Client: My target is a ZAD domain-containing protein from Aphidini: MPQRVMSDDMVVPINYLDLCRICLAEDHLSDILMFGETSIQWIKDIKTYFNVQLQFNDHKSTKLCRRCINKIESWRRDMRYAVNSQIIIDFFDRRVQSEMGINVEED

My starting antibody Fv is: VH: QVQLVQSGAEVKKPGASVKVSCKASGYTFTEEVVSWVRQAPGQGLEWMGWIFFNLGITNYAQKLQGRVTMTTDTSTSTAYMELRSLRSDDTAVYYCARYYDTDGDSKYLWGRGTLVTVSS VL: DIQMTQSPSSVSASVGDRVTITCRASQGIYEKLAWYQQKPGKAPKLLIYAADILESGVPSRFSGSGSGTDFTLTISSLQPEDFATYYCQQTWMSPKTFGGGTKVEIK

A model of the two together, with the target as the first chain:
């Protein structure tokens, strides 16, 4: 179970700005604001995929670990596959409608 | 029409500095990165660095550290690249390029280039 | 720094030929690779980004493939206007290095 338990006994680590923004990992961190064009895309992806709003100057970690970056990149690849599949599905649908004698007016 | 308009060609002597401008035309720079790339005559493309337009965060090629400064002017939608202590091997066409997004596409728009000639 | 090794350095081909250009990164860059076409005296023109996404307005005879370290640009049927030099660029991390270029000459 991946849920975290908060308690009043928690101590803020000195390195809390050097934790993965998503999973609190300490190893293999990249500062995602230092990737130029990719940084812009990742801020959008982090909001979409993880539902985390990472903002400039929000005073929180801007780091992600390799595992979390791999998840975003894998997710983007899967989304592209899905979009391409819809093109094929739309072709199949038009063919089925034509074979049933349905006059499909294309927009 | 969206374009990047670069400053005109320049002739410089060794040891001088040059500042090339790159102005957005037909739109205003926003949350985007401007990259600078140069190409010496008959040579390939060399990445120089990038700047976050609104934030001013920069990253420079290591070989240019200490000689290059990239800046922006948000009020005029203009990015600048200054190269100091010019040498003859800095003779090149200097390009600016920006990332833009068109409904899910990640694309570059390139300026037409600025020829900088360094000769004694 | 990530080194980009592009091959061949030049190719002579006839109109209608299939041309393949390869680019190898010295370390994994996911799909963060762009392909450019440059004609003499002109700025580079983006053909393909994210390894295999065709830029709007680029003819469908151009295609890209690859992920990780090995990438390919293919021109399925060479046209006279395809005489140019082609560059790959890794867009994963700074410095965002270019390949050495491939000059395509039409016989």
């Amino acid at each position: 179970m991946p849920q975290r338990v908060m308690s009043d006994d928690m101590v803020v680590p000195i390195n809390y700005l050097d934790l993965c923004r998503i999973c609190l990992a300490e190893d293999h961190l990249s500062d995602i604001l230092m990737f130029g064009e990719t940084s812009i895309q990742w801020i959008k992806d982090i909001k979409t995929y993880f539902n985390v709003q990472l903002q400039f100057n929000d005073h929180k970690s801007t780091k992600l670990c390799r595992r979390c970056i791999n998840k975003i990149e894998s997710w983007r690849r899967d989304m592209r596959y899905a979009v391409n599949s819809q093109i094929i599905i739309d072709f199949f649908d038009r063919r089925v409608q034509s074979e049933m004698g349905i006059n499909v007016e294309e927009d | 029409q969206v374009q990047l308009v670069q400053s005109g060609a320049e002739v410089k002597k060794p040891g001088a500095s040059v500042k090339v401008s790159c102005k957005a035309s037909g739109y205003t720079f926003t949350e985007e990165v401007v990259s600078w790339v140069r190409q010496a005559p008959g040579q390939g493309l060399e990445w120089m660095g990038w700047i976050f337009f609104n934030l001013g965060i920069t990253n420079y090629a290591q070989k240019l550290q200490g000689r290059v400064t990239m800046t922006t002017d948000t009020s005029t939608s203009t990015a600048y690249m200054e190269l100091r202590s010019l040498r003859s091997d800095d003779t090149a066409v200097y390009y600016c390029a920006r990332y833009y997004d068109t409904d899910g596409d990640s694309k570059y728009l390139w300026g037409r280039g600025t020829l900088v000639t360094v000769s004694s | 720094d990530i080194q980009m090794t592009q091959s061949p350095s030049s190719v002579s081909a006839s109109v209608g030929d299939r041309v393949t250009i390869t680019c190898r990164a010295s370390q994994g860059i996911y799909e963060k690779l762009a392909w450019y076409q440059q004609k003499p005296g002109k700025a580079p023109k983006l053909l393909i980004y994210a390894a295999d996404i065709l830029e709007s307005g680029v003819p469908s005879r151009f295609s890209g493939s690859g992920s990780g370290t090995d990438f390919t640009l293919t021109i399925s049927s060479l046209q006279p206007e395809d005489f140019a030099t082609y560059y790959c660029q890794q867009t994963w991390m700074s410095p965002k290095t270019f390949g050495g270029g491939t000059k395509v000459e039409i016989k």

Where do they meet?

Consultant: Every structure and outcome here is a prediction from a modelled interface, not a measurement. Numbering runs sequentially along each chain.

The heavy chain covers target residues L33 to I40, where a loop enters a helix, and reaches target K44 and F56. The light chain meets a hydrophobic patch of target F35, W42 and I69, beside a charged helix face carrying E73, R76, R77 and R80. Both chains converge on target E37.

Client: What does I to M at light position 53 do?

Consultant: It ranks about the same, so the starting design remains the running best. Either side chain rests against target R80, suggesting that this CDR-L2 position has no strict shape requirement.

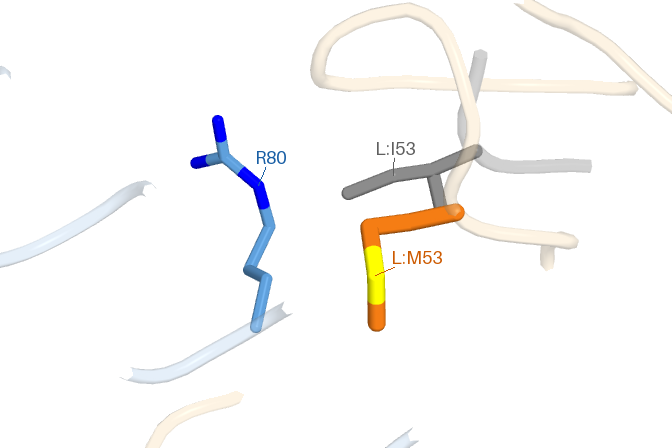
I to M at light 53 beside target R80, with the old side chain gray, the new one orange and target residues blue. Here and below, any dashes link polar atoms that lie close in one sampled model; the description keeps to bonds found in a majority of the models.

Client: And K to H at light position 32?

Consultant: Predicted affinity rises, and this becomes the running best. The CDR-L1 lysine forms a salt bridge with target E73 but sits near the positive R76. Histidine hydrogen-bonds to both and lies against E73. Being mostly neutral, it probably suits these mixed charges by keeping polar contacts without the repulsion.

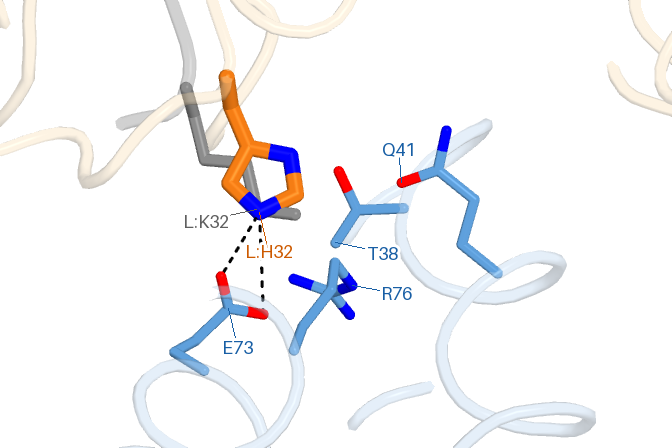
K to H at light 32, with target T38, Q41, E73 and R76.

Client: Suppose we combine L to F at heavy position 55, S to G at heavy 106, E to M at light 31 and S to V at light 94?

Consultant: That variant ranks far worse and is dropped. Light M31 gives up the glutamate's salt bridge to target R77 and finds no lasting partner, a plausible cost. Light V94 gains a backbone hydrogen bond with target M34, heavy F55 still meets target F56, and heavy 106 stays peripheral. No single change can be blamed with certainty.

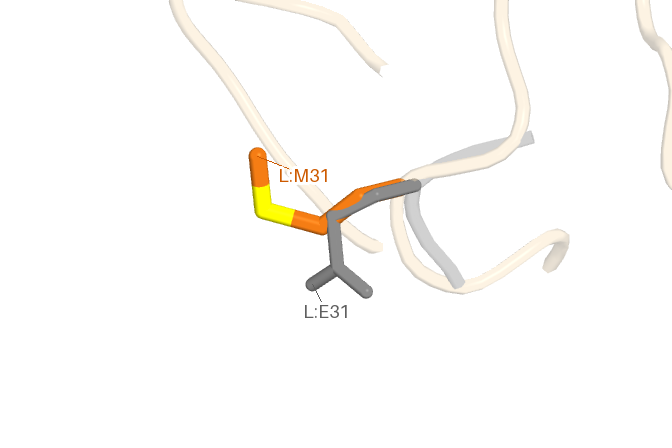
E to M at light 31, with the old binder laid onto the new pose and no target residue near enough to draw.

Client: How about F to V at heavy position 52 with D to W at heavy 101?

Consultant: By the model, it is far less likely to bind, so neither change stays. In the running best, heavy F52 touches target L33, G36 and F56, while heavy D101 pairs with target K44. Valine offers less surface, and tryptophan replaces a charge with bulk. The variant cannot be placed reliably, though, so either explanation is conjecture.

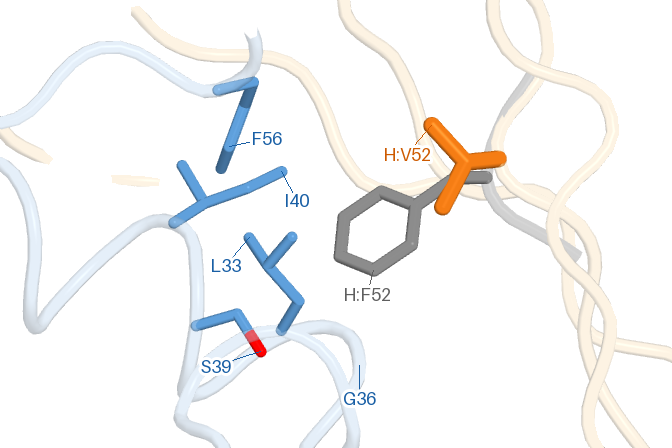
F to V at heavy 52, laid onto the earlier pose, with target L33, G36, S39, I40 and F56.

Client: What about L to F at heavy position 55 with I to G at light 53?

Consultant: Predicted affinity holds roughly level, and the running best stands. Phenylalanine meets target F56 as leucine does, and light 53 only grazes target R80 before and after. That makes heavy F55 an unlikely cause of the earlier four-change loss.

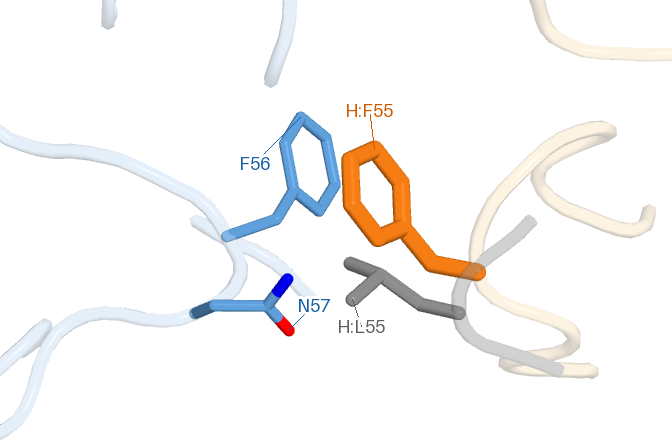
L to F at heavy 55, with target F56 and N57.

Client: Take V to L at heavy position 33, Y to G at heavy 108, W to F at light 92 and K to Y at light 96.

Consultant: Predicted affinity falls, so the set is left behind. Target E37 loses its salt bridge with light K96 and its hydrogen bonds with heavy Y108 and S35. Stranding a carboxylate within an interface is usually costly, and may be here. Heavy L33 still touches target G36, while light F92 keeps target W42 and adds a backbone hydrogen bond to T38.

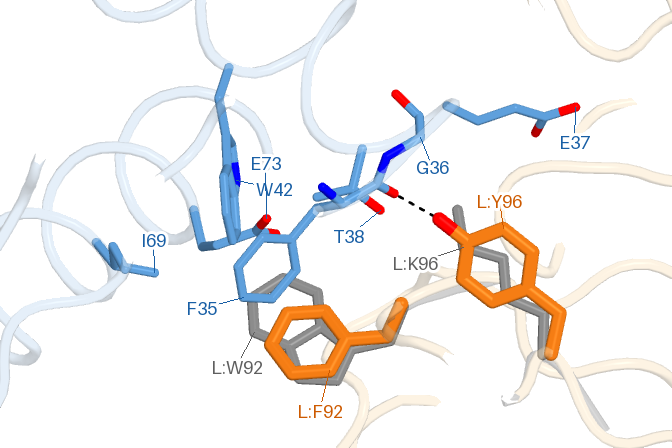
W to F at light 92 and K to Y at light 96, with target F35, G36, E37, T38 and W42.

Client: How do E to L at heavy position 31 and F to H at heavy 52 fare?

Consultant: They rank worse and are not kept. Heavy L31 adds target I40 to that position's contact with F56. Heavy H52 keeps target F56 and hydrogen-bonds to the backbone of target L33, but loses the phenylalanine's packing against L33 and G36. A polar ring may suit this surface poorly, although the two changes aren't separated.

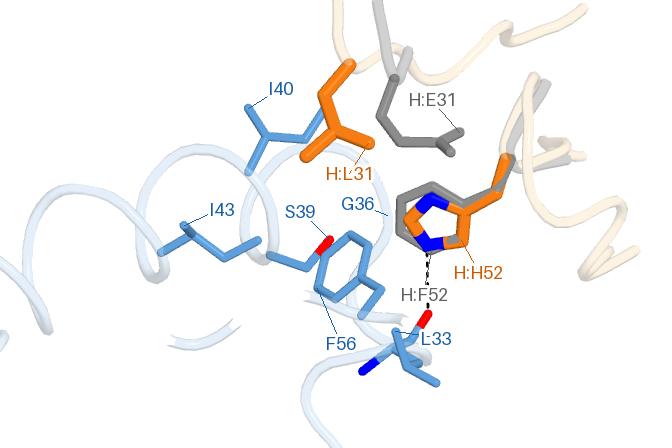
F to H at heavy 52 and E to L at heavy 31, with target L33, G36, I40 and F56.

Client: And just V to L at heavy position 33 with W to F at light 92?

Consultant: This pair is more likely to bind, by the model, and gives a new running best. Heavy L33 touches target G36 and E37, as valine does. Light F92 keeps target W42, trades E73 for F35 and gains the backbone hydrogen bond to T38. The smaller ring may sit better in the aromatic patch, but the credit belongs to the pair. Both changes also appear in the variant with heavy G108 and light Y96, which ties that loss to one or both of those additions.

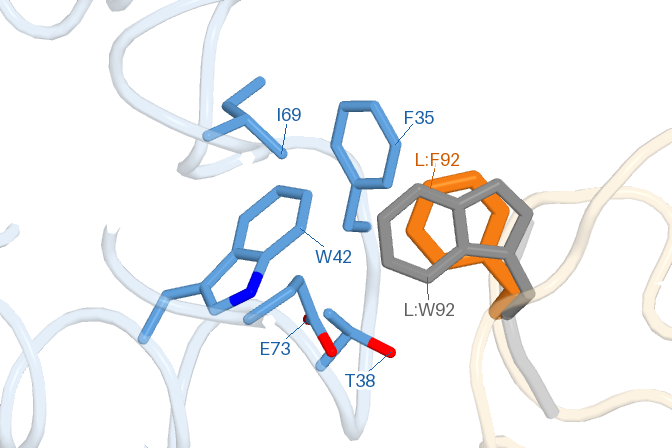
W to F at light 92, with target F35, T38, W42, I69 and E73.

Client: What comes of N to S at heavy position 59 plus Y to F at light 30?

Consultant: The ranking hardly moves, so neither is adopted. Without the hydroxyl, light F30 loses the hydrogen bond to target N70, yet its ring still covers I69 and E73. Heavy 59 loses only a faint contact with target M34. Neither lost interaction seems essential.

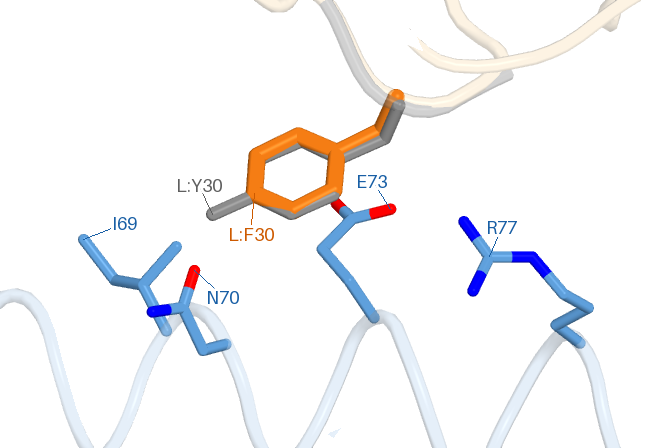
Y to F at light 30, with target I69, N70, E73 and R77.

Client: Consider E to G at light position 31 and F to W at light 92.

Consultant: That ranks worse, leaving the running best in place. Glycine removes the salt bridge to target R77, while tryptophan regains target E73 but loses the backbone bond to T38. Either loss could contribute.

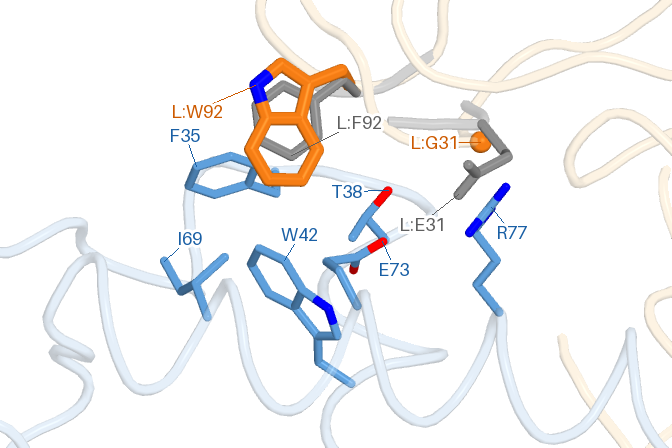
F to W at light 92 and E to G at light 31, with target F35, T38, W42, E73 and R77.

Client: What does L to Y at heavy position 55 do alone?

Consultant: Predicted affinity is essentially unchanged, and leucine stays. Both residues lean on target F56, so this CDR-H2 position appears to accept aliphatic or aromatic bulk.

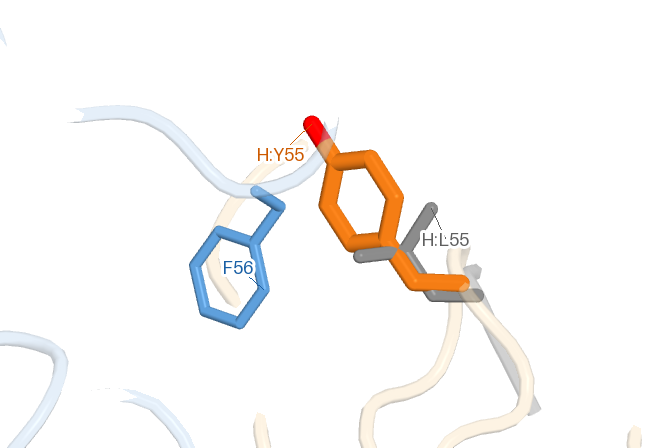
L to Y at heavy 55, with target F56.

Client: How about Y to I at heavy position 99 together with Y to E at light 30, E to Y at light 31 and I to L at light 53?

Consultant: Predicted affinity falls sharply, and the variant is discarded. No dependable complex emerges, leaving only the old contacts as clues. Heavy Y99 lies against target E37 and I40, light Y30 covers target I69, N70 and E73, and light E31 pairs with target R77. Removing both rings and shifting the acid to position 30 could all hurt. Light 53, beside target R80, is a weaker suspect given its earlier tolerance.

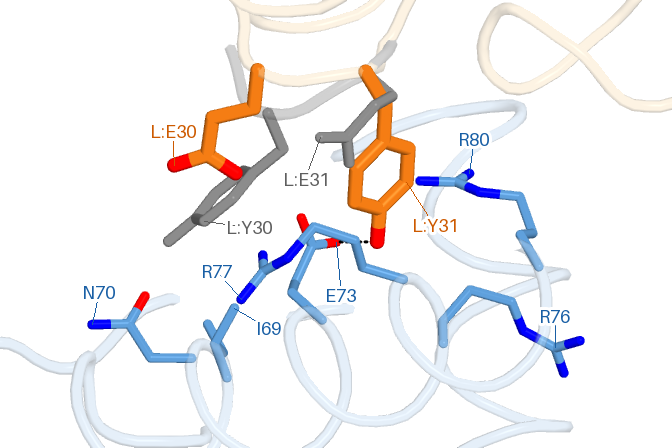
E to Y at light 31 and Y to E at light 30, with target I69, N70, E73, R76, R77 and R80.

Client: Suppose we make S to D at heavy position 35, L to Y at heavy 55, D to L at heavy 101 and E to D at light 31?

Consultant: It ranks better, and all four changes enter the running best. Light E31 forms a salt bridge only with target R77, whereas the shorter D31 engages R76, R77 and R80, though it too lies near the negative E73. Heavy L101 exchanges a salt bridge with target K44 for hydrophobic contact with I40, and heavy Y55 keeps target F56. Heavy D35 brings a negative charge close to target E37, which looks unfavorable. The arginine cluster is an attractive explanation for the gain, but no variant isolates it.

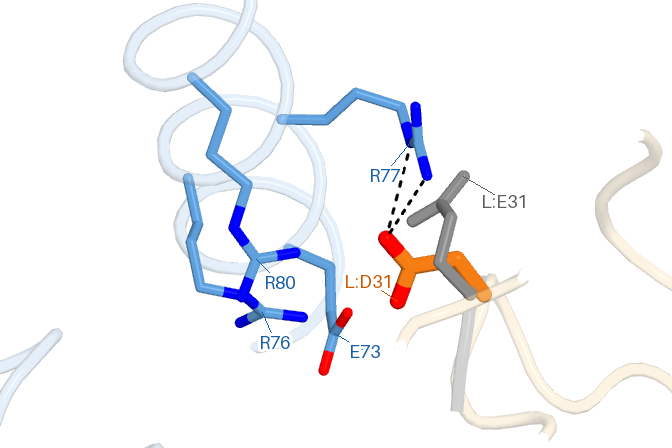
E to D at light 31, with target E73, R76, R77 and R80.

Client: And Y to I at heavy position 55, with D to Q at light 31, F to Y at light 92 and M to Y at light 93?

Consultant: The model makes this less likely to bind, so nothing carries forward. Neutral light Q31 touches target R77 but forfeits the arginine salt bridges. The other changed positions keep their partners: target F56 for heavy I55, target F35, T38 and W42 for light Y92, and target F35 for light Y93. The missing charge is therefore the likeliest cause.

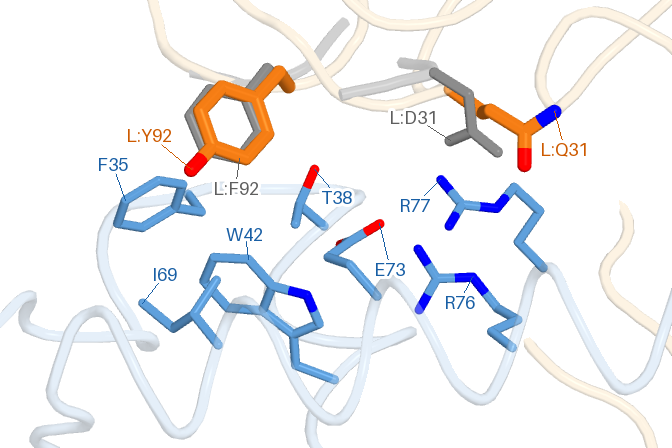
F to Y at light 92 and D to Q at light 31, with target F35, T38, W42, R76 and R77.

Client: What happens with L to F at heavy position 33, F to S at heavy 52, A to S at light 50 and F to D at light 92?

Consultant: It ranks far worse and is set aside. With no trustworthy placement, its new contacts are unknown. Serine removes the heavy F52 ring from target G36, I40 and F56, and light D92 would put a charge against target F35 and W42. Heavy F33 might crowd target G36. Light A50 bonds to target R77 through backbone, which serine could in principle preserve.

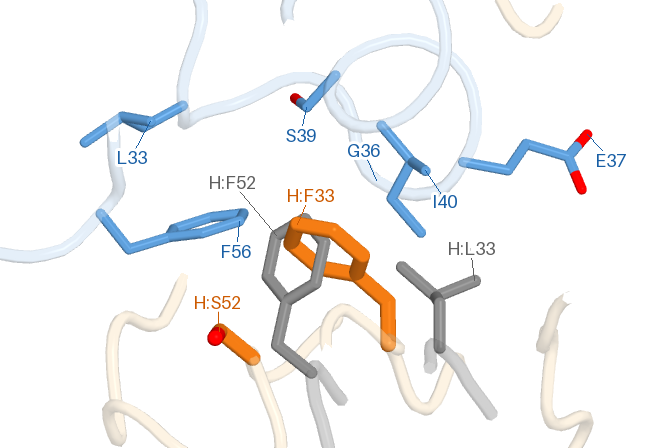
L to F at heavy 33 and F to S at heavy 52, with target L33, G36, E37, S39, I40 and F56.

Client: What about E to D at heavy position 31, T to S at heavy 102, H to S at light 32 and F to W at light 92?

Consultant: Predicted affinity falls steeply, so the running best holds. Light S32 only brushes target T38, losing histidine's hydrogen bonds to E73 and R76, and light D31 and D52 lose their salt bridges to target R77. The shorter heavy D31 loses target F56 and scarcely reaches I40, while heavy 102 has no stable contact either way. Light W92 adds target I69 and E73, apparently too little to offset the weakened polar network.

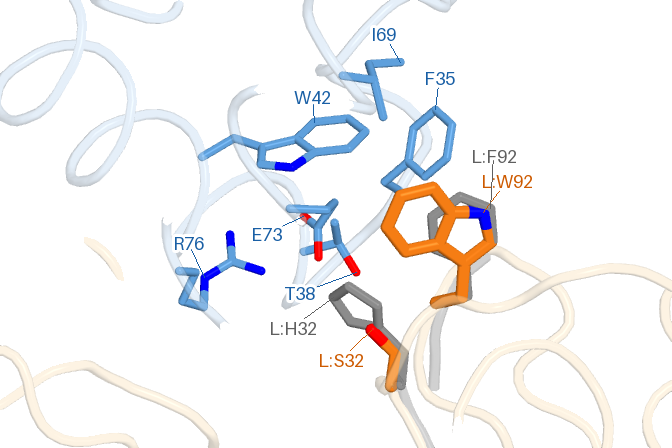
F to W at light 92 and H to S at light 32, with target F35, T38, W42, I69, E73 and R76.

Client: Which design comes out best overall?

Consultant: The one carrying heavy L33, D35, Y55 and L101 with light D31, H32 and F92. It ranks far better than the start, and its interface is predicted with confidence.

Its sequence is: VH: QVQLVQSGAEVKKPGASVKVSCKASGYTFTEELVDWVRQAPGQGLEWMGWIFFNYGITNYAQKLQGRVTMTTDTSTSTAYMELRSLRSDDTAVYYCARYYLTDGDSKYLWGRGTLVTVSS VL: DIQMTQSPSSVSASVGDRVTITCRASQGIYDHLAWYQQKPGKAPKLLIYAADILESGVPSRFSGSGSGTDFTLTISSLQPEDFATYYCQQTFMSPKTFGGGTKVEIK

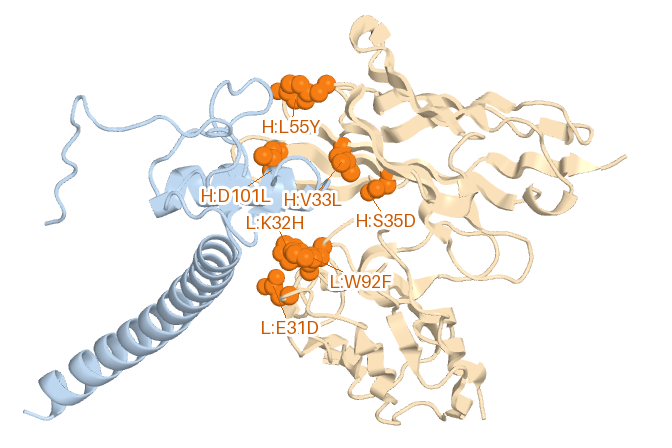
The whole final complex, with the target pale blue, the binder pale orange and side chains that differ from the start as orange spheres.

Client: So what does this target want from a binder?

Consultant: On the charged helix, the predictions favor histidine at light 32, bridging target E73 and R76, which is the only gain traced to a single change. They also favor an acid at light 31, with aspartate reaching target R76, R77 and R80.

On the hydrophobic surfaces, they favor phenylalanine at light 92 against target F35 and W42, and at heavy 52 against target G36, I40 and F56. Around target E37, they support keeping light K96 and heavy Y99 and Y108, and a ring at light 30 seems useful too. These preferences are inferred from grouped changes. Light 53 is permissive, and heavy 55 accepts leucine or an aromatic. Heavy L33, D35 and L101 belong to improved variants, but their individual value is unknown.

The modelled results argue against removing the acid facing the target's arginines, stripping target E37 of its partners, or replacing the central rings with small or charged side chains.